# Fitting a minibinder to a bacterial restriction endonuclease domain protein

The target is a bacterial protein with a putative restriction endonuclease domain, possibly shown only in part: MTAVALNVRPLELTHELFTALCRSNPDLRLERSPRGELIVMAPAGSNSGRRNARLNHRLLDWADRDRTGVVFDSSTGFTLPNGAIRSPDAAWIRRERWQALSLEQQEGFAPLSPDFVIELRSASDDLNTLQLKMEEYLANGVQLGWLIDPQARRVEIYRPGHPVQRLENPALLSAELLPGWQLDVQEIFDLQ

The starting design is a 63-residue minibinder: MEELRKFLKELLPGYPTEAWEEDGIIQIYIGVHSNISPSSPEGRKEVERKFNELLEFLKKMMQ

Structure prediction before any mutation:
């Protein structure tokens, strides 16, 4: 079992209620769908946790030197224009966009879409569900998305106005949005 | 699924509930209580409490 969607529309899953549920359940991964459903996901397995830690470290290491944006890990939720609250496995937001938010907005589920997101597929994640989530990100203003699939040793690259690019067993990933960063994808696949 | 449906009826008496599986995701519907207004302060607190009990059940089921 990988996820549960709770349709509570008559009771309205408000931002306030969602926040309260997250505070009461810090060990669950919770999201809100664009239809107002509460999505309940199991904690990631140990290898997914290792991969996520390595990935976020590499992105943060680059971002700290580049200084043009801010990095967020999988514990962060963002309120998208369609009303969804989503927690990508890694996110990067241009510094000026982040700094334009009030302190209150920065302390909550920030009301903006990241510029860049990564979803890291765990063994329990349905591929089609993640692919739909990536398309949702693009529809809501994300400029670049990577779907990293370690079991298939594949990466899918999502960009507005382009067909999805699929890379089989790639060695390095880079993008113009992230100048000077090259991710060694084999480190993510192989957990050495 | 039968355990989940039973739990929902016991947890949420007076609420219409349904549970089914669609595309590998368990779907749960919770309707409006026949006697409790969901917009009242009491109703909001009750909803939060019941959701937390449901989430605890789901944690165990997802193990």
């Amino acid at each position: 079992m990988t996820a549960v969607a709770l349709n509570v529309r008559p009771l309205e899953l408000t931002h306030e209620l969602f926040t309260a549920l997250c505070r009461s359940n810090p060990d669950l991964r919770l999201e809100r769908s664009p239809r107002g459903e509460l999505i309940v996901m199991a904690p990631a397995g140990s290898n997914s946790g290792r991969r996520n830690a390595r990935l976020n470290h590499r992105l943060l290491d680059w971002a700290d030197r580049d200084r043009t944006g801010v990095v967020f890990d999988s514990s962060t939720g963002f309120t998208l224009p369609n009303g969804a609250i989503r927690s990508p496995d890694a996110a990067w937001i241009r510094r000026e966009r982040w700094q334009a938010l009030s302190l209150e907005q920065q302390e909550g589920f920030a009301p903006l879409s990241p510029d860049f997101v990564i979803e890291l597929r765990s063994a329990s994640d349905d591929l089609n569900t993640l692919q739909l989530k990536m398309e949702e990100y693009l529809a809501n203003g994300v400029q670049l998305g990577w779907l990293i699939d370690p079991q298939a040793r594949r990466v899918e690259i999502y960009r507005p106005g382009h067909p999805v690019q699929r890379l089989e067993n790639p060695a390095l990933l880079s993008a113009e949005l992230l100048p000077g960063w090259q991710l060694d994808v084999q480190e993510i696949f192989d957990l050495q | 699924m039968e355990e989940l449906r039973k739990f929902l009826k016991e947890l949420l008496p007076g609420y219409p509930t349904e549970a089914w599986e669609e595309d590998g995701i368990i779907q749960i519907y919770i309707g409006v209580h026949s006697n409790i207004s969901p917009s009242s302060p009491e109703g909001r607190k009750e909803v939060e409490r019941k959701f937390n009990e449901l989430l605890e059940f789901l944690k165990k089921m997802m193990q």

The site lies near the target's N-terminus. The binder's second strand pairs with the target strand running from A3 to N7 through backbone hydrogen bonds, and the loop that follows meets target P10 and L11. The binder's second helix covers a hydrophobic surface that includes target L17, L21, L28 and V40, with the polar N25 and D27 alongside.

Every structure and outcome here comes from prediction, and none has been measured. Each mutant is compared with the template, meaning the best design up to that point. Mutations always refer to the binder.

## The strand and its neighboring helix

G24Q is predicted to be severely damaging. The glycine sits in the loop just before the pairing strand and only grazes target T2. With glutamine, the binder cannot be placed reliably, so there are no new contacts to read. Glycine can adopt backbone angles that other residues find costly, and this turn may need them.

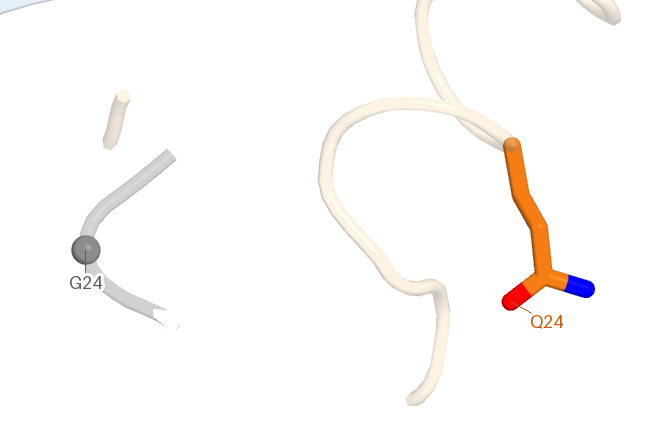
G24Q is laid onto the template's pose, with the old side chain gray and the new one orange; target residues, blue in other close-ups, are too distant to be drawn. Each close-up shows one of several predicted models, with close polar atoms joined by dashes; some don't hold up in repeat predictions, and the text doesn't count them.

E48I, on the second helix, ranks about level with the template. Glutamate and isoleucine both rest against target L17. Contacts appear elsewhere, including a backbone hydrogen bond from binder I30 to target R9, but neither these nor the greasier side chain bring a net gain. The glutamate stays.

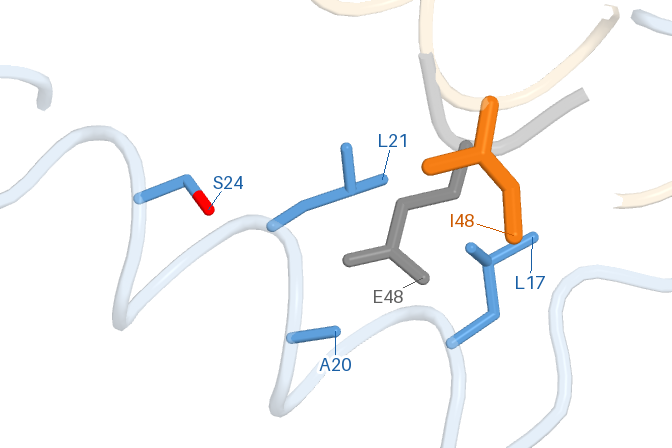
E48I is shown with target L17, A20, L21 and S24.

At the end of that helix, M62F is predicted to be tolerated, with no advantage. Both side chains lie on target V40, M41 and A42, while the ring trades target M1 for V4 and L28. This patch seems to accept either large hydrophobic residue, and the template is unchanged.

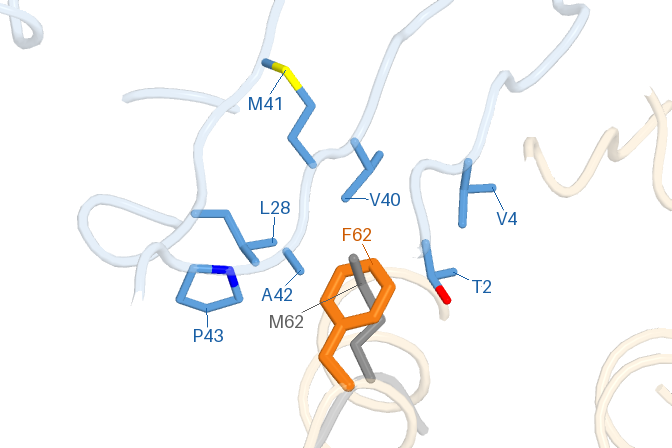
M62F appears among target V4, L28, V40, M41 and A42.

On the strand, the predicted effect of I30F is neutral. Phenylalanine keeps the contact with target V8 but loses isoleucine's backbone hydrogen bond to target N7, while binder F51 picks up target L38. The gain and loss may offset each other, and the mutation is not kept.

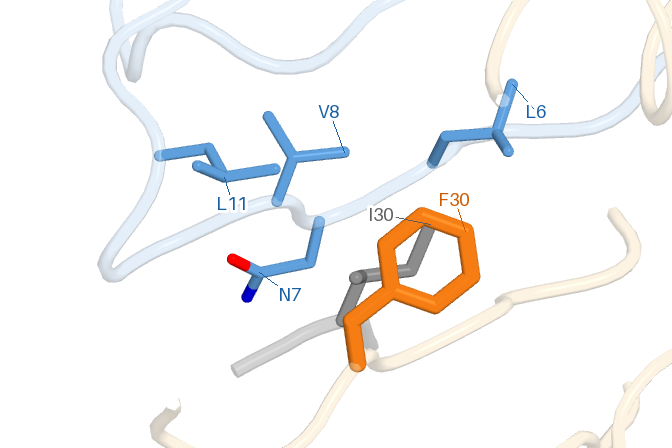
I30F is drawn beside target L6, N7, V8 and L11.

V47I, early in the second helix, ranks higher and becomes the template. Valine already touches target L11, and isoleucine has the same partner. It retains valine's branched shape and adds a carbon, which may fill the space against that leucine more snugly.

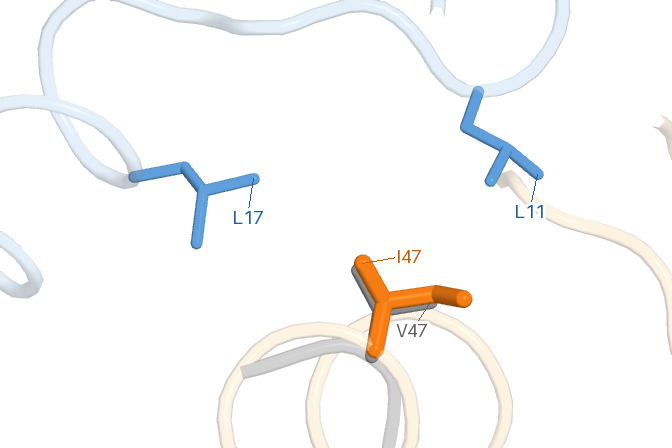
V47I is shown with target L11 and L17.

## Around target L6, P10 and L11

Y29L is expected to hurt. From the binder's strand, tyrosine reaches both target N7 and P10, whereas leucine reaches only N7. Aromatic rings often stack well against proline, so losing that pairing is a plausible cause.

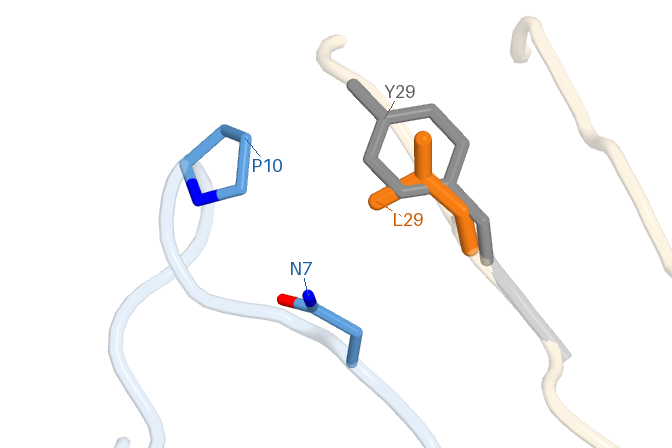
Y29L appears next to target N7 and P10.

I47K ranks lower than the template. Lysine preserves isoleucine's contact with target L11, extends to L17 and hydrogen bonds to the target backbone at L11 and E12. Binder F51 also gains target L6. These additions do not explain the drop, though a flexible, charged residue may suit this leucine surface less well than valine or isoleucine does.

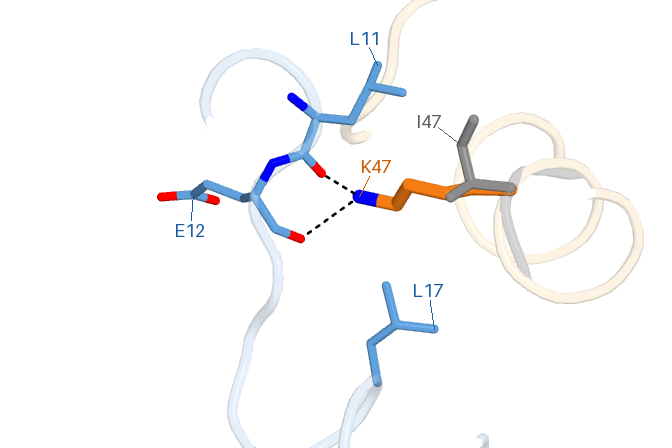
I47K is drawn with target L11, E12 and L17.

For I28L, in the pairing strand, the predicted effect is negative. Like isoleucine, leucine lies against target V4 and L6 and makes backbone hydrogen bonds to A5 and N7. The losses come farther along, where binder Y29 leaves target N7 and binder I30 leaves target L11, although binder F51 gains target L6. Moving the side chain's branch point may shift the strand, since residues branched next to the backbone are particularly suited to strands.

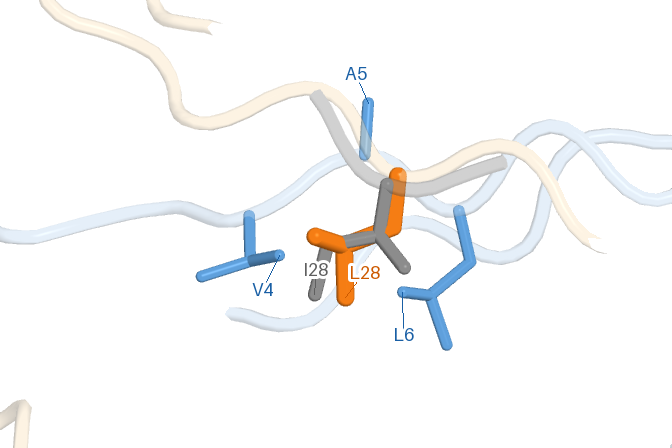
I28L is shown against target V4, A5 and L6.

## The helix face, the strand and the loop between them

L55V is predicted to be very damaging. Leucine projects from the second helix into a pocket lined by target L21, N25, L28, L30, L38 and V40. Valine touches only N25. It is apparently too short to reach the hydrophobic lining, and it is also less favorable in a helix.

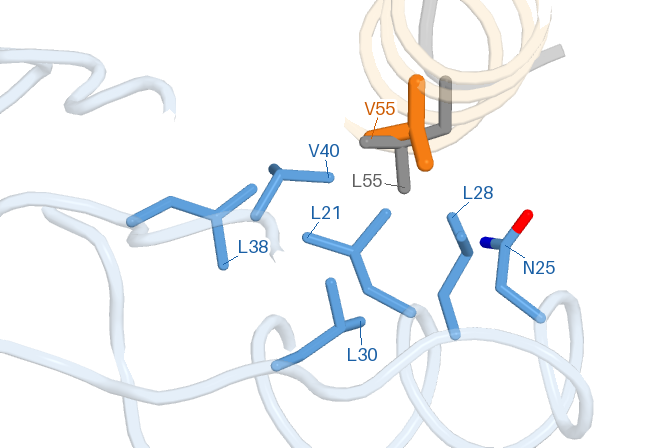
L55V appears with target L21, N25, L28, L30, L38 and V40.

I28F ranks far below the template. The ring still meets target L6, but the contact with V4 and the backbone hydrogen bond to A5 disappear. Binder Y29 also loses target N7, and binder I30 loses target V8 and L11. The extra bulk probably pries the strands apart, disturbing them more than leucine does.

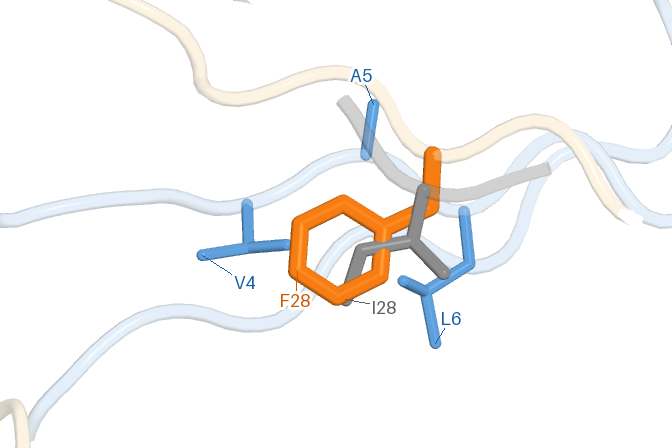
I28F is drawn alongside target V4, A5 and L6.

S39K, in the loop before the second helix, is expected to help and joins V47I in the template. Serine has no stable contact with the target, while lysine just reaches target E12. Attraction between the opposite charges is a reasonable explanation, although the contact is marginal in this mutant.

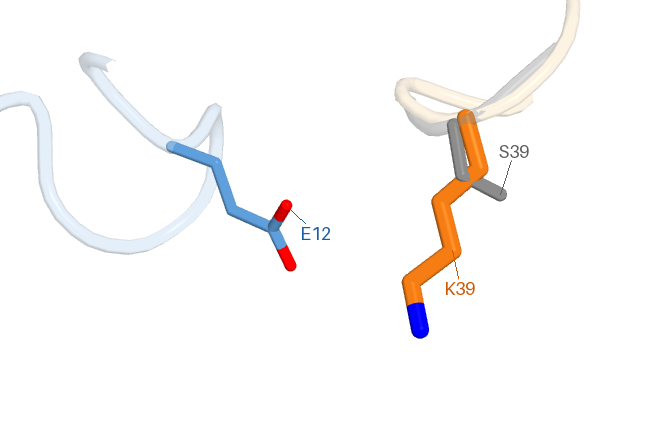
S39K is shown with target E12.

## The middle of the helix

The predicted effect of F51R is strongly negative. Phenylalanine sits among target V8, L11, L17 and L21, and with arginine the prediction settles on no dependable binding arrangement. The likely problem is burying a charge among side chains that cannot compensate for its loss of water.

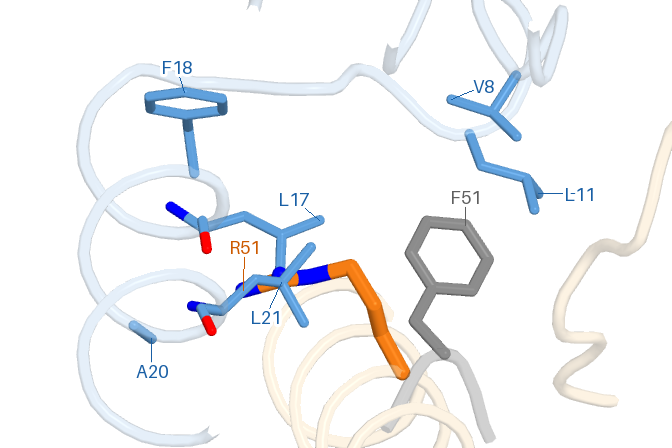
F51R is laid onto the template's pose, with target V8, L11, L17, F18, A20 and L21.

L55F is expected to hurt badly. The ring keeps most of leucine's partners, exchanging target L30 for L38, while neighboring binder F51 loses target L17 and gains L38. That rearrangement suggests crowding. Taken with the valine result, it points to a pocket with a narrow size preference that leucine satisfies.

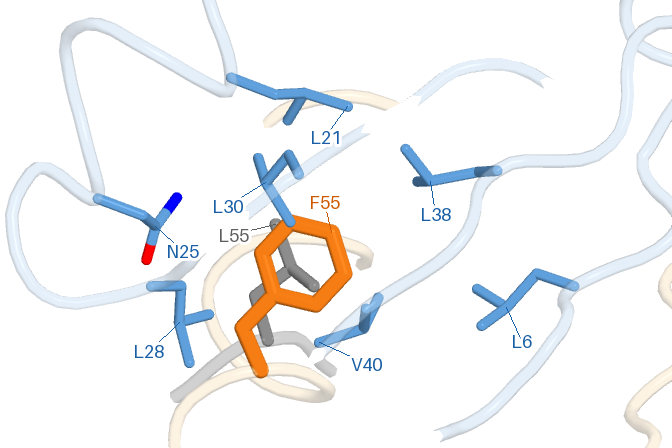
L55F appears among target L21, N25, L28, L30, L38 and V40.

L54F ranks much lower. Both leucine and phenylalanine contact target L6, and binder L58 even gains target V40, so the contacts do not account for the result. The ring may simply be too bulky for this spot between the helix and the paired strands.

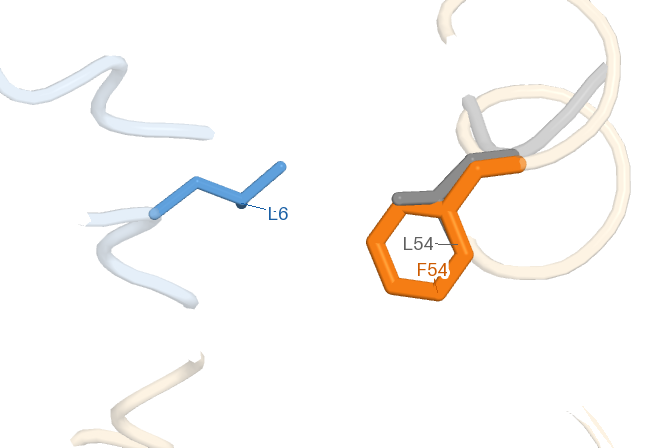
L54F is drawn next to target L6.

F51L is predicted to be advantageous and is carried into the template. Leucine retains target L21 but gives up phenylalanine's contacts with V8, L11 and L17, so the benefit is not evident from contacts alone. A smaller side chain may let the helix settle more comfortably while, unlike arginine, keeping the position hydrophobic.

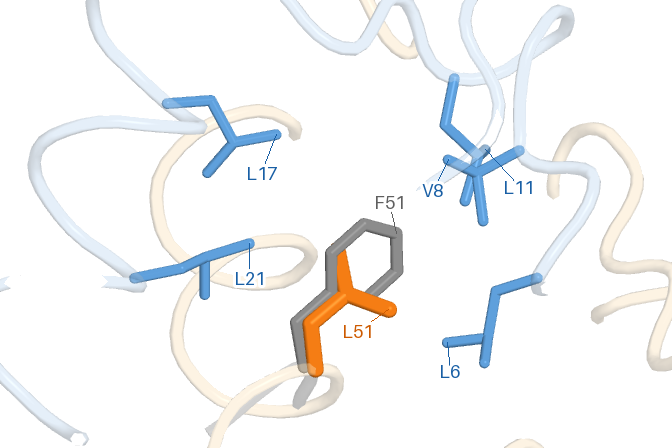
F51L is shown with target L6, V8, L11, L17 and L21.

## The loop beside target L11

P38M ranks below the template. Methionine touches target L11 just as proline does, but binder R44 loses its hydrogen bonds to the backbone of target L11 and E12. Proline's rigidity may hold the loop in a shape that positions this arginine.

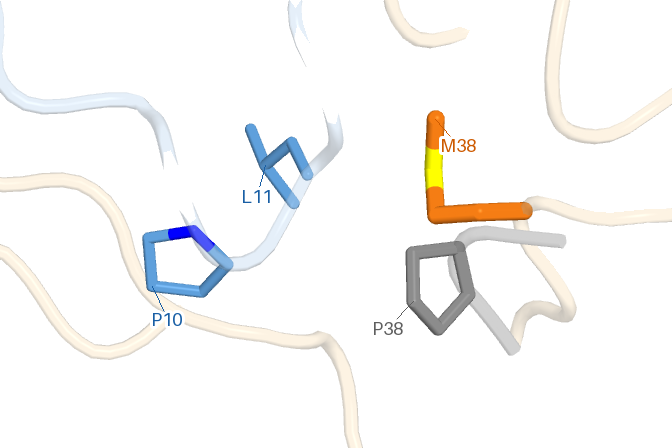
P38M appears beside target P10 and L11.

## The whole interface

The best design combines V47I+S39K+F51L and ranks far above the start, with a confidently predicted interface: MEELRKFLKELLPGYPTEAWEEDGIIQIYIGVHSNISPKSPEGRKEIERKLNELLEFLKKMMQ

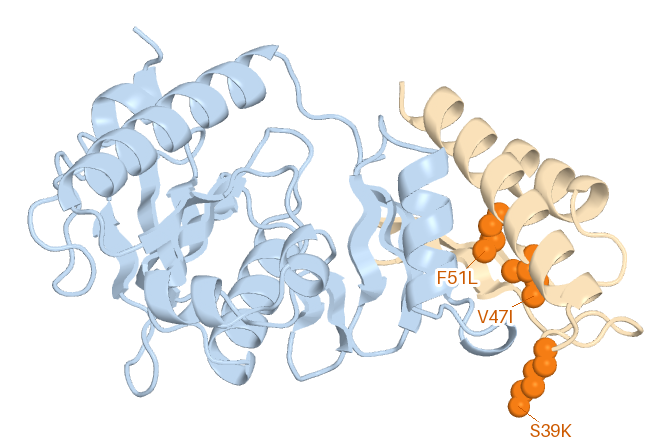
The final complex is shown with the target pale blue, the binder pale orange and the side chains that differ from the start as orange spheres.

The predictions favor a binder that pairs with the target's N-terminal strand and lays a helix across the adjacent hydrophobic surface. Binder I26, I28 and I30 supply the backbone hydrogen bonds. Isoleucine is preferred to leucine or phenylalanine at position 28, tyrosine at 29 reaches target P10, and glycine at 24 is worth preserving on the way into the strand.

On the binder's helix, the preference is for aliphatic side chains of well-matched size: isoleucine at 47 against target L11, and leucines at 51, 54 and 55 against target L21, L6 and the pocket around L28, respectively. Binder positions 48 and 62, like 30 on the strand, tolerate the hydrophobic alternatives tried.

Polar residues fit around the rim. In the final model, binder K39 and K59 form salt bridges with target E12 and D27, binder N52 hydrogen bonds to target N25, and binder R44 engages the target backbone, apparently supported by proline at 38. The predictions argue against a positive charge at binder position 47 or 51, phenylalanine at 28, 54 or 55, and a side chain at 55 too short to fill its pocket.